Designing a minibinder against dual specificity protein phosphatase 1

The chemical problem on this flowering-plant phosphatase is to cover exposed aliphatic and aromatic side chains while accommodating the polar and positively charged groups around them. A 69-residue helical binder approaches the site mainly with its second and third helices. All the structures here are models, and every verdict on binding is a prediction drawn from the modeled interface, not a measurement.

Target: MDKVEDSIKNQIAALWRVINVTRSFKEDNLPCQIEEGLFLGSFGAANNKDALKSKNITHILTVANSLAPAHRDDFIYKVIGVADKEDTNLRQYFDECFSFIDQAKRQGGGVLVHCFVGRSRSVTIVVSYLMRKHGMSLSQALDHVKKRRPQAAPNLGFISQLQDFEKSLQGAST

Starting binder, the first parent: MRERLRRQAERVKARAAREHPGDPLKVLFVSVVADAIYLYYAAQPPSEETEQEAQAPFAALTEVVIDGQ

Predicted starting complex, target first:
Amino acid sequence: MDKVEDSIKNQIAALWRVINVTRSFKEDNLPCQIEEGLFLGSFGAANNKDALKSKNITHILTVANSLAPAHRDDFIYKVIGVADKEDTNLRQYFDECFSFIDQAKRQGGGVLVHCFVGRSRSVTIVVSYLMRKHGMSLSQALDHVKKRRPQAAPNLGFISQLQDFEKSLQGAST
Amino acid sequence: MRERLRRQAERVKARAAREHPGDPLKVLFVSVVADAIYLYYAAQPPSEETEQEAQAPFAALTEVVIDGQ
């Protein structure tokens, strides 16, 4: 009986989180500029066609298994279908994400990198890009992103993957 | 539009059943909410905007309730 009541309470709380996150996209609907040609955001930003066009965004990199491209006639999409779980392997996708970002910039446009809420999966990709392309440490890249999108907070599994990536970049240069 | 929304609701429900076979209350809860999302958006005039807006609550069920810890 008590376990059923606790489960119901947990589901009601989860429903409120579903409602609140869905509503939050009305306010969290702008791409956050990380650097020229590179933007970070939530699904709200990805859904805001006018804002994306005004920023010269031409490419959308979606890092979620819950979302599908909404504006295929307007943007070039790449979708990395992964969940925001600590055991998700994002590292295996870094190179193809970097190529996609570089392609958008070479074509004179920009890329929005987003996931559902814009806190973990997409942040991990952007942080890894800054580390590879600008030689930033993990700490420097994450601070750079947090200054521009304060809710940036990759899960602990992604932090571990970024730490390993940092070591691999230092080893390659040494 | 209506058929694509229905399929999305069925996919979310099927995922809940796969991921939580030992939690029938969670599976029932997801099923009720997914059907409610479907009915709300299916009642609206067809448009790309409506179909896009429906993605958020379906994705939130997956992200928050099914895959959330």

Substitutions are always in the binder, and each mutant is compared with its parent, the best design so far.

Gln52Glu/Leu61Phe/Glu63Gly/Val64Gln alters helix 3. Gln52 hydrogen-bonds to target Asn47, Leu61 grazes target Val18, Glu63 engages target Ser66, Phe116 and Arg121, and Val64 rests on target Arg17 and Val18. With these substitutions, predicted binding weakens greatly. No reliable pose emerges, so we can only suspect the removal of a salt-bridging carboxylate or the polar amide beside a valine.

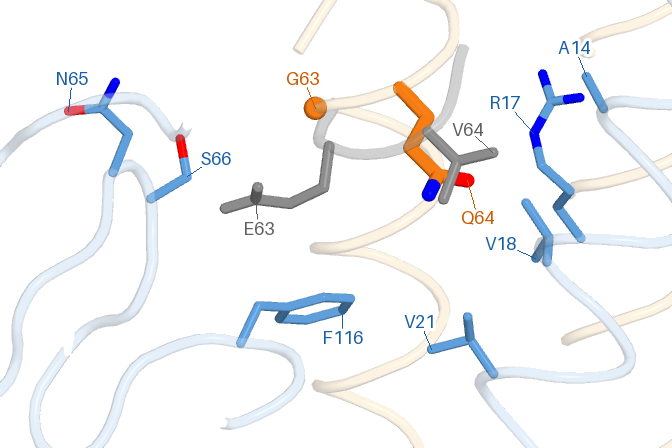
Val64Gln and Glu63Gly near target Arg17, Val18, Ser66 and Phe116, with old side chains gray, new ones orange and target residues blue. In every panel, a dashed line is a polar contact in that particular model; the text follows the consensus of the predictions, so the two can differ.

Phe29His, in helix 2, replaces a ring lying against target Gln11 and Leu15. Predicted binding worsens. Histidine hydrogen-bonds to target Ser7 and touches Asn10 and Gln11 but leaves Leu15, and the polar contact probably does not repay the lost hydrophobic cover.

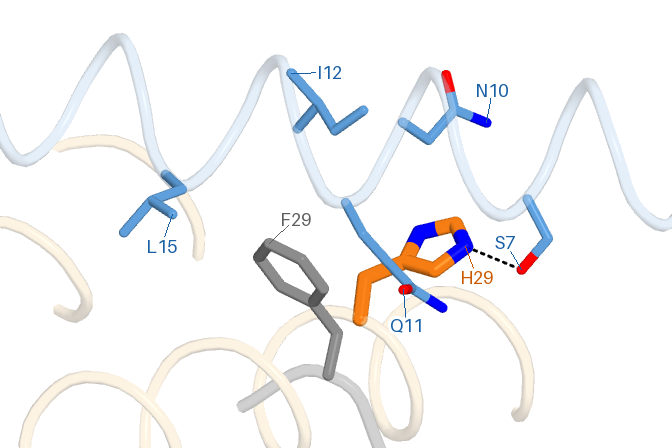
Phe29His beside target Ser7, Asn10, Gln11 and Leu15.

In Lys26Phe/Gln52Arg/Ala56Met/Pro57Ala, the original side chains meet target Gln11, Asn47, the Phe25/Phe43 pair and, lightly, Val18 and Thr22, respectively. Compared with the parent, the mutant gives far looser modeled binding and cannot be placed reliably. Methionine may crowd the phenylalanines, although nothing isolates that effect.

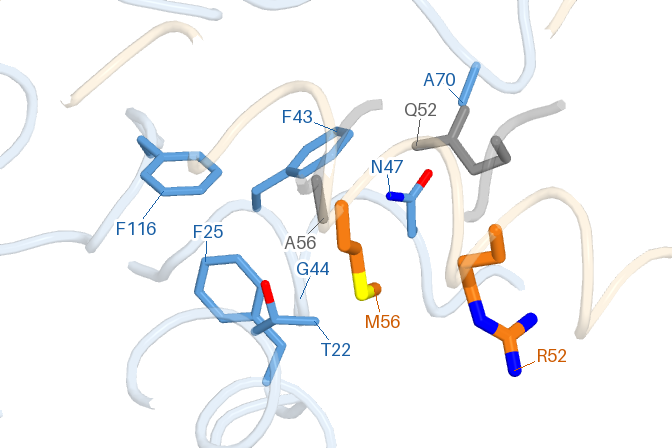
Ala56Met and Gln52Arg near target Phe25, Phe43 and Asn47.

Asp67Glu lengthens an acid that leans on target Lys85. The prediction is essentially no change in affinity. Glutamate touches target Ala83 instead, suggesting some latitude at this edge, and the parent stays.

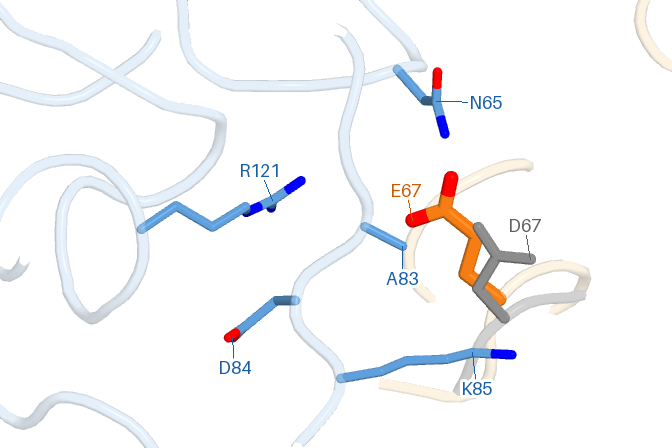
Asp67Glu with target Ala83, Asp84 and Lys85.

Leu25Ser/Val64Ile changes a leucine touching target Val4 and the valine on target Arg17 and Val18. The pair is worth a look because it improves predicted binding, and it becomes the parent. Serine only brushes target Ser7 and Gln11, while isoleucine keeps valine's partners and reaches target Val21. The extra carbon plausibly fills a hydrophobic gap, but the two effects cannot be separated.

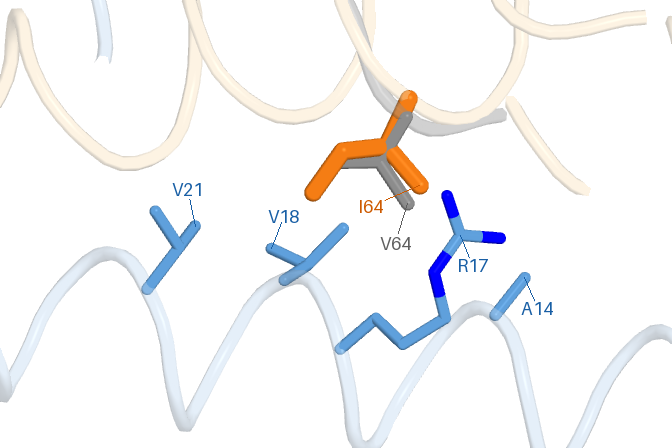
Val64Ile against target Arg17, Val18 and Val21.

Pro57Phe replaces a helix 3 proline that contacts target Thr22. When it is introduced, modeled binding improves, and the substitution is carried forward. The ring spreads across target Val18, Ile19 and Thr22, probably burying nonpolar surface that proline cannot reach. Removing a proline may also steady the helix.

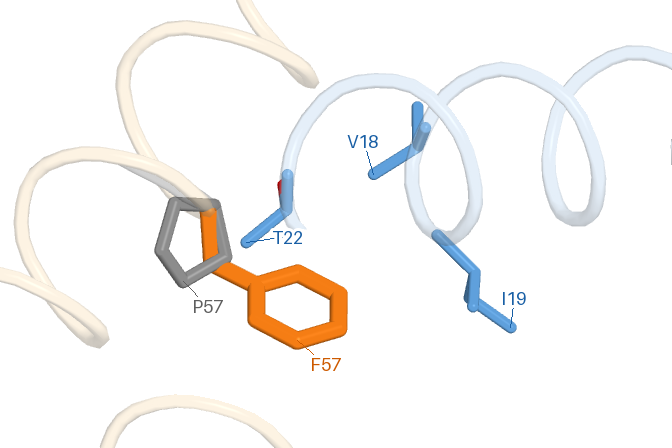
Pro57Phe against target Val18, Ile19 and Thr22.

Glu53Ser/Ala56Arg/Glu63Arg/Gln69Tyr removes the salt bridges from Glu53 to target Lys26 and from Glu63 to target Arg121. It also changes Ala56, on the target's phenylalanine pair, and the terminal Gln69, hydrogen-bonded to target Arg17 and Asp84. Predicted binding worsens sharply, with no dependable pose. Trading acids for added positive charge near basic target residues is a plausible cause.

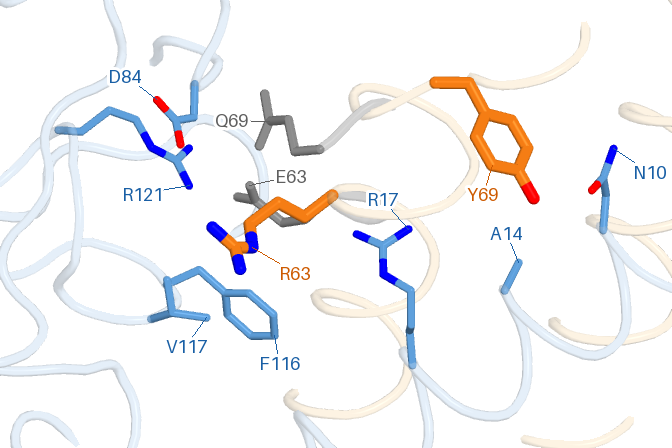
Glu63Arg and Gln69Tyr, laid onto the parent's pose, near target Arg17, Asp84, Phe116 and Arg121.

Phe29His/Gln52Lys/Ala56Leu/Ile64Trp changes residues touching, in order, target Gln11, Asn47, Phe25/Phe43 and the Arg17/Val18/Val21 patch. The mutant produces much looser computed binding than the parent and has no convincing pose. His29 was already unfavorable alone, and the bulk at 56 and 64 may add crowding.

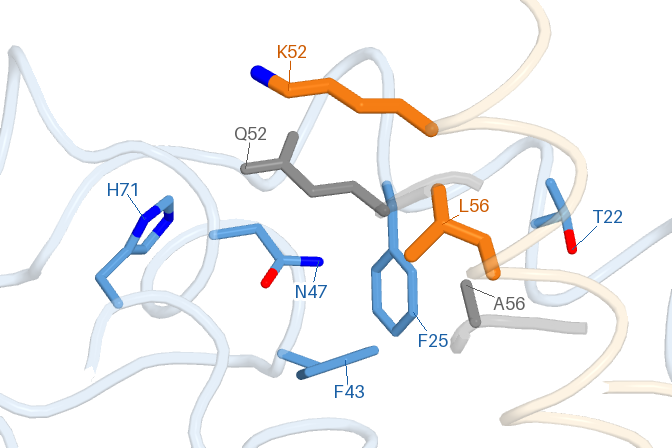
Ala56Leu and Gln52Lys near target Phe25, Phe43 and Asn47.

Pro46Asp lies in a binder loop with no persistent target contact. Predicted affinity is about unchanged, and the parent stays. Aspartate finds no partner either, and a hydrogen bond from binder Glu48 to target His71 disappears at little apparent cost.

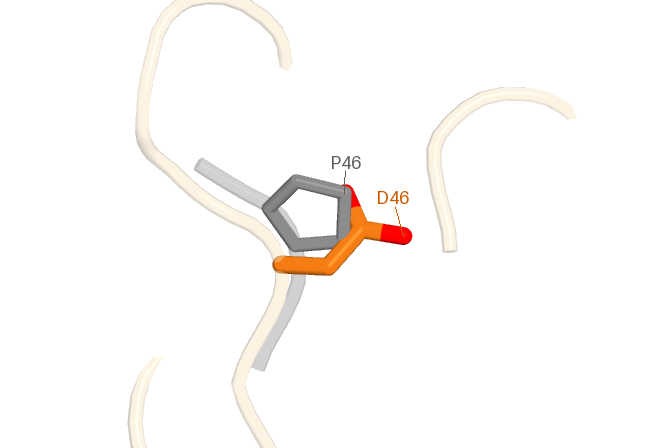
Pro46Asp, with no target residue close enough to draw.

Glu53Arg/Ala59Leu/Ala60Gln/Leu61Val affects the bridge from Glu53 to target Lys26, Ala59 on target Ser66 and Phe116, Ala60 on target Val18 and Phe116, and Leu61, which skims Val18. It merits a look because it severely impairs predicted binding. Without a trustworthy pose, the charge reversal and a glutamine forced between hydrophobic residues are only suspects.

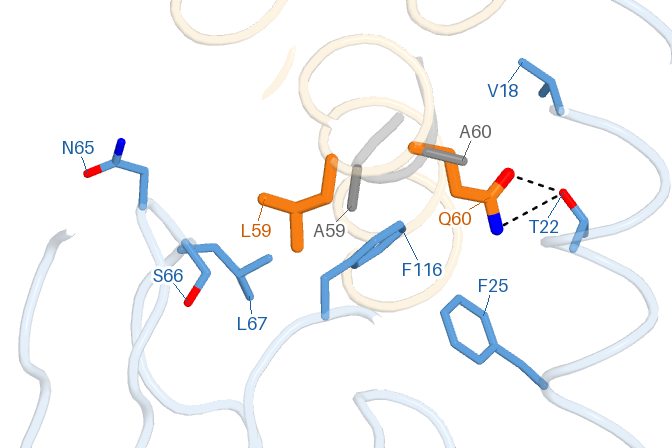
Ala60Gln and Ala59Leu near target Val18, Ser66, Leu67 and Phe116.

Pro21Gly/Gln52Leu changes a loop proline with no lasting target contact and the glutamine on target Asn47. With both introduced, modeled binding stays about the same, and neither is kept. Glycine remains free and leucine still meets target Asn47, so an amide seems unnecessary at 52.

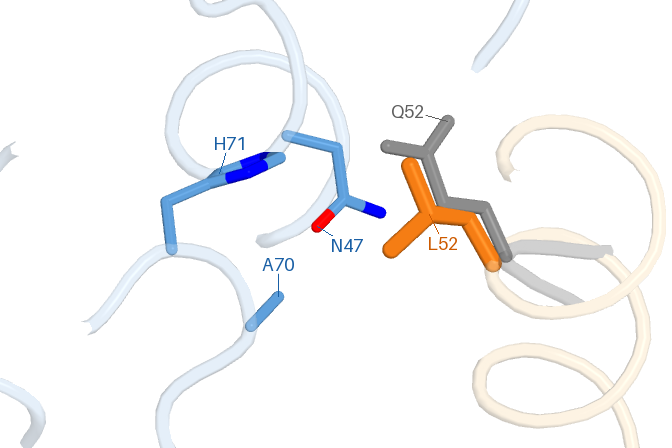
Gln52Leu near target Asn47, Ala70 and His71.

Glu53Gln/Glu63Tyr neutralizes the acids paired with target Lys26 and Arg121; Glu63 also contacts target Ser66 and Phe116. Predicted binding worsens greatly. Gln53 has no steady partner, and Tyr63 lies on target Phe116 and Val117. Aromatic contact apparently cannot replace the salt bridges, though either loss could dominate.

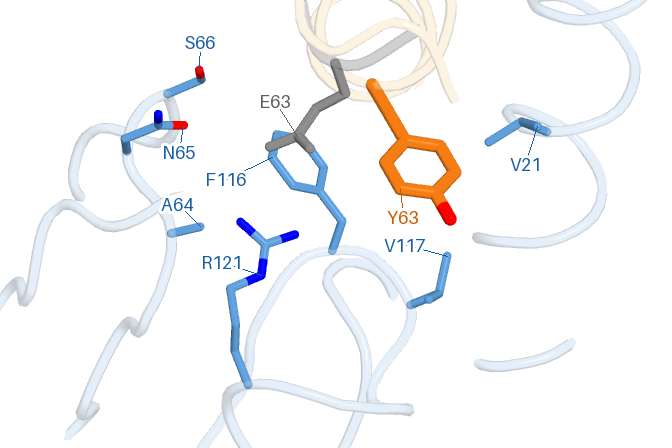
Glu63Tyr with target Phe116, Val117 and Arg121.

Asp35Ser/Gln52Leu/Ala59Ile/Thr62Glu changes the noncontacting Asp35, Gln52 on target Asn47, Ala59 on target Ser66 and Phe116, and Thr62 on that same serine. It produces tighter predicted binding than the parent, and all four are carried forward. Ser35 stays off the interface, Leu52 adds target Phe43, Ile59 nestles among target Phe43, Leu67 and Phe116, and Glu62 hydrogen-bonds to target Ser66. Leu52 brought no gain in its earlier pairing, so the fuller packing at 59 and the new hydrogen bond are likelier explanations, though neither is isolated.

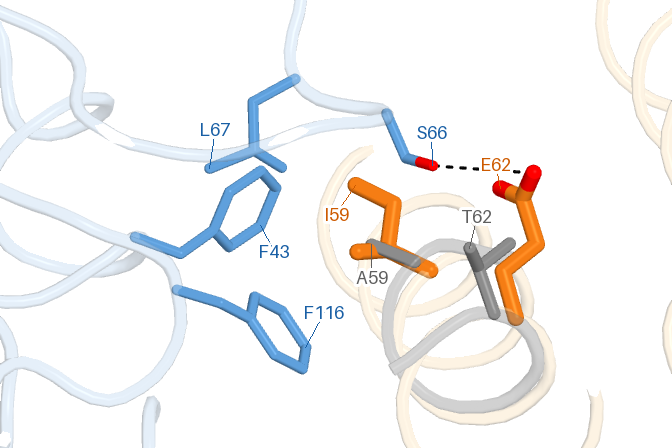
Ala59Ile and Thr62Glu with target Phe43, Ser66, Leu67 and Phe116.

In Arg15Asn/Leu52Tyr/Glu62Ile/Glu63Leu, Arg15 of helix 1 grazes target Ser66, Leu52 covers target Phe43 and Asn47, Glu62 bonds to target Ser66, and Glu63 bridges to target Arg121. The prediction is a large loss of affinity. Asn15 bonds to target Ser66 and Tyr52 extends to target Phe25, Lys26 and Gly44, while Ile62 and Leu63 both touch target Phe116. These contacts probably fail to compensate for the missing carboxylates.

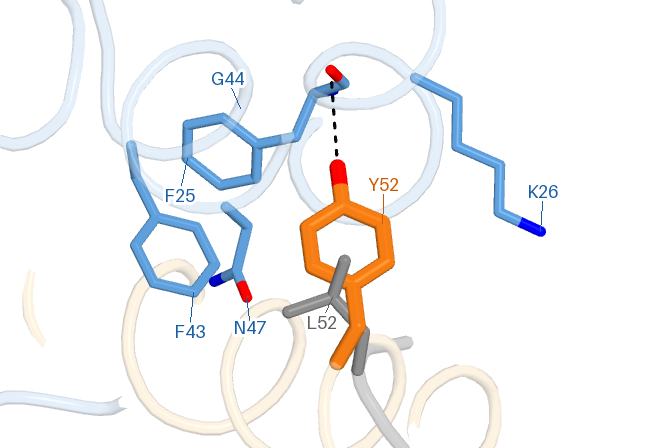
Leu52Tyr among target Phe25, Lys26, Phe43, Gly44 and Asn47.

Ile59Tyr/Gln69Phe replaces the isoleucine on target Phe43, Leu67 and Phe116 and the glutamine bonded to target Arg17 and Asp84. It deserves a look because it impairs modeled binding. Tyr59 retains isoleucine's partners and adds target Ser66, whereas Phe69 only skims target Ala14. The released terminus may be responsible, or tyrosine may fit less well.

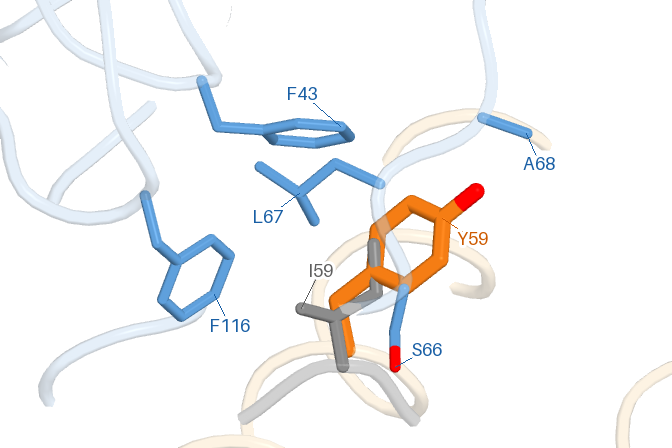
Ile59Tyr with target Phe43, Ser66, Leu67 and Phe116.

Phe29Tyr/Ala56Leu/Glu63Gln/Gln69Asn alters Phe29 on target Gln11 and Leu15, Ala56 on target Phe25 and Phe43, Glu63 on target Phe116 and Arg121, and Gln69 at target Arg17 and Asp84. With these introduced, predicted binding weakens markedly. Tyr29 and Gln63 bond to target backbone, and Asn69 preserves the terminal contacts and adds target Asn65, but the salt bridge is gone. Leu56 keeps both rings while binder Leu52 loses its partners, which may indicate crowding.

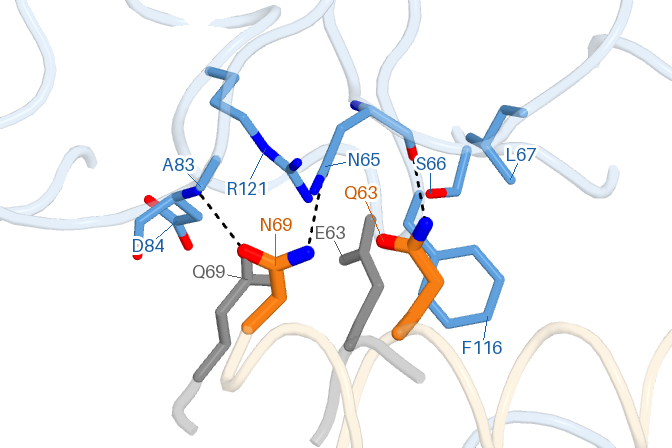
Gln69Asn and Glu63Gln near target Asn65, Asp84, Phe116 and Arg121.

Ile59Arg puts a charge where isoleucine meets target Phe43, Leu67 and Phe116. Computed binding worsens. Arginine hydrogen-bonds to target Ser66 and the Asn65 backbone, but both it and binder Leu52 lose target Phe43. This hydrophobic cluster seems better served by a compact nonpolar side chain.

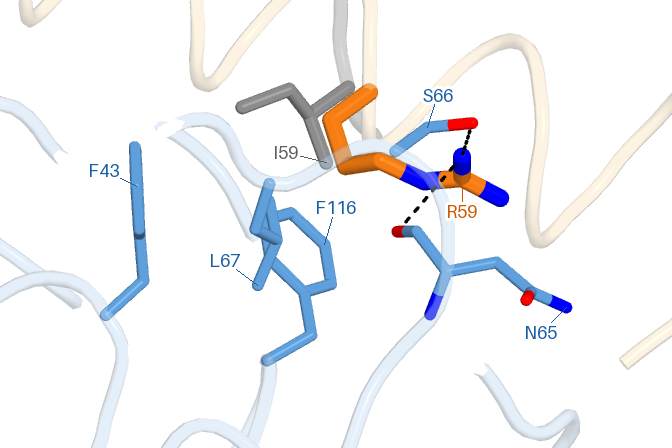
Ile59Arg with target Phe43, Asn65, Ser66, Leu67 and Phe116.

Ser25Gln/Phe29His/Phe57Gly/Glu62Asp changes Ser25, now hydrogen-bonded to target Gln11, Phe29 on target Gln11 and Leu15, Phe57 on target Val18, Ile19 and Thr22, and Glu62 at target Ser66. Against the parent it gives far looser predicted binding. Gln25 and Asp62 lose the hydrogen bonds, His29 again leaves target Leu15, and Gly57 hardly reaches the target. Stripping both phenyl rings probably explains much of the drop.

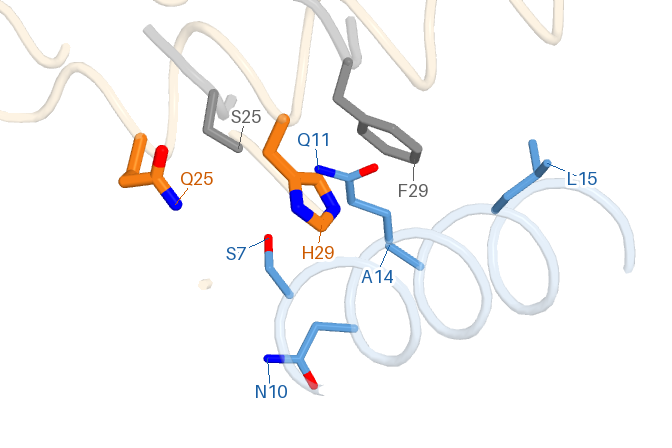
Phe29His and Ser25Gln near target Ser7, Gln11, Ala14 and Leu15.

The best design is therefore Leu25Ser/Asp35Ser/Gln52Leu/Pro57Phe/Ala59Ile/Thr62Glu/Val64Ile, predicted to bind far better than the start through a confidently modeled interface.

Final binder: MRERLRRQAERVKARAAREHPGDPSKVLFVSVVASAIYLYYAAQPPSEETELEAQAFFIALEEIVIDGQ

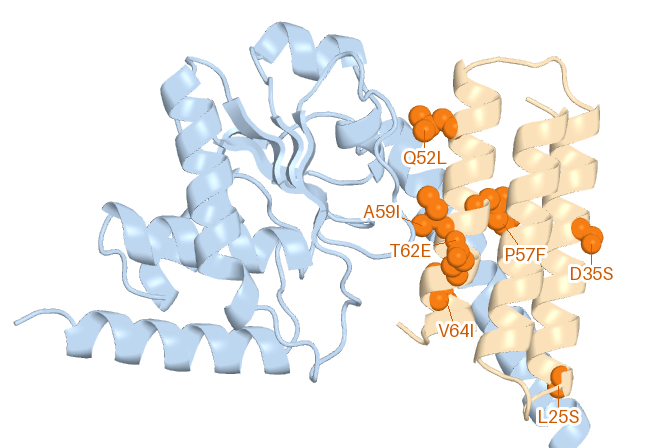
The whole final complex, with the target pale blue, the binder pale orange and side chains that differ from the start as orange spheres.

The predictions favor a binder whose third helix presents a fitted hydrophobic face. That means Phe57 over target Val18, Ile19 and Thr22, Ile64 reaching target Val21, and Ile59 among target Phe43, Leu67 and Phe116, with Leu52 alongside. From helix 2, Phe29 and Val33 cover target Leu15. Of the favorable substitutions, only Pro57Phe is demonstrated alone. Alanine looks safest at 56 and 60, although larger residues there appear only in combinations.

Around that face, the models favor Glu63 paired with target Arg121, and hydrogen bonds from Glu62 to target Ser66, Ser25 to target Gln11, and Gln69 to target Arg17 and Asp84. Every mutant lacking Glu63 or Glu53 fares far worse, though always with other changes, so both acids are best retained. Loop positions 21 and 46 appear tolerant, and 67 accepts either acid. The predictions argue against histidine at 29, arginine at 59, added positive charge along helix 3, and giving up hydrophobic cover or a salt bridge merely to gain hydrogen bonds.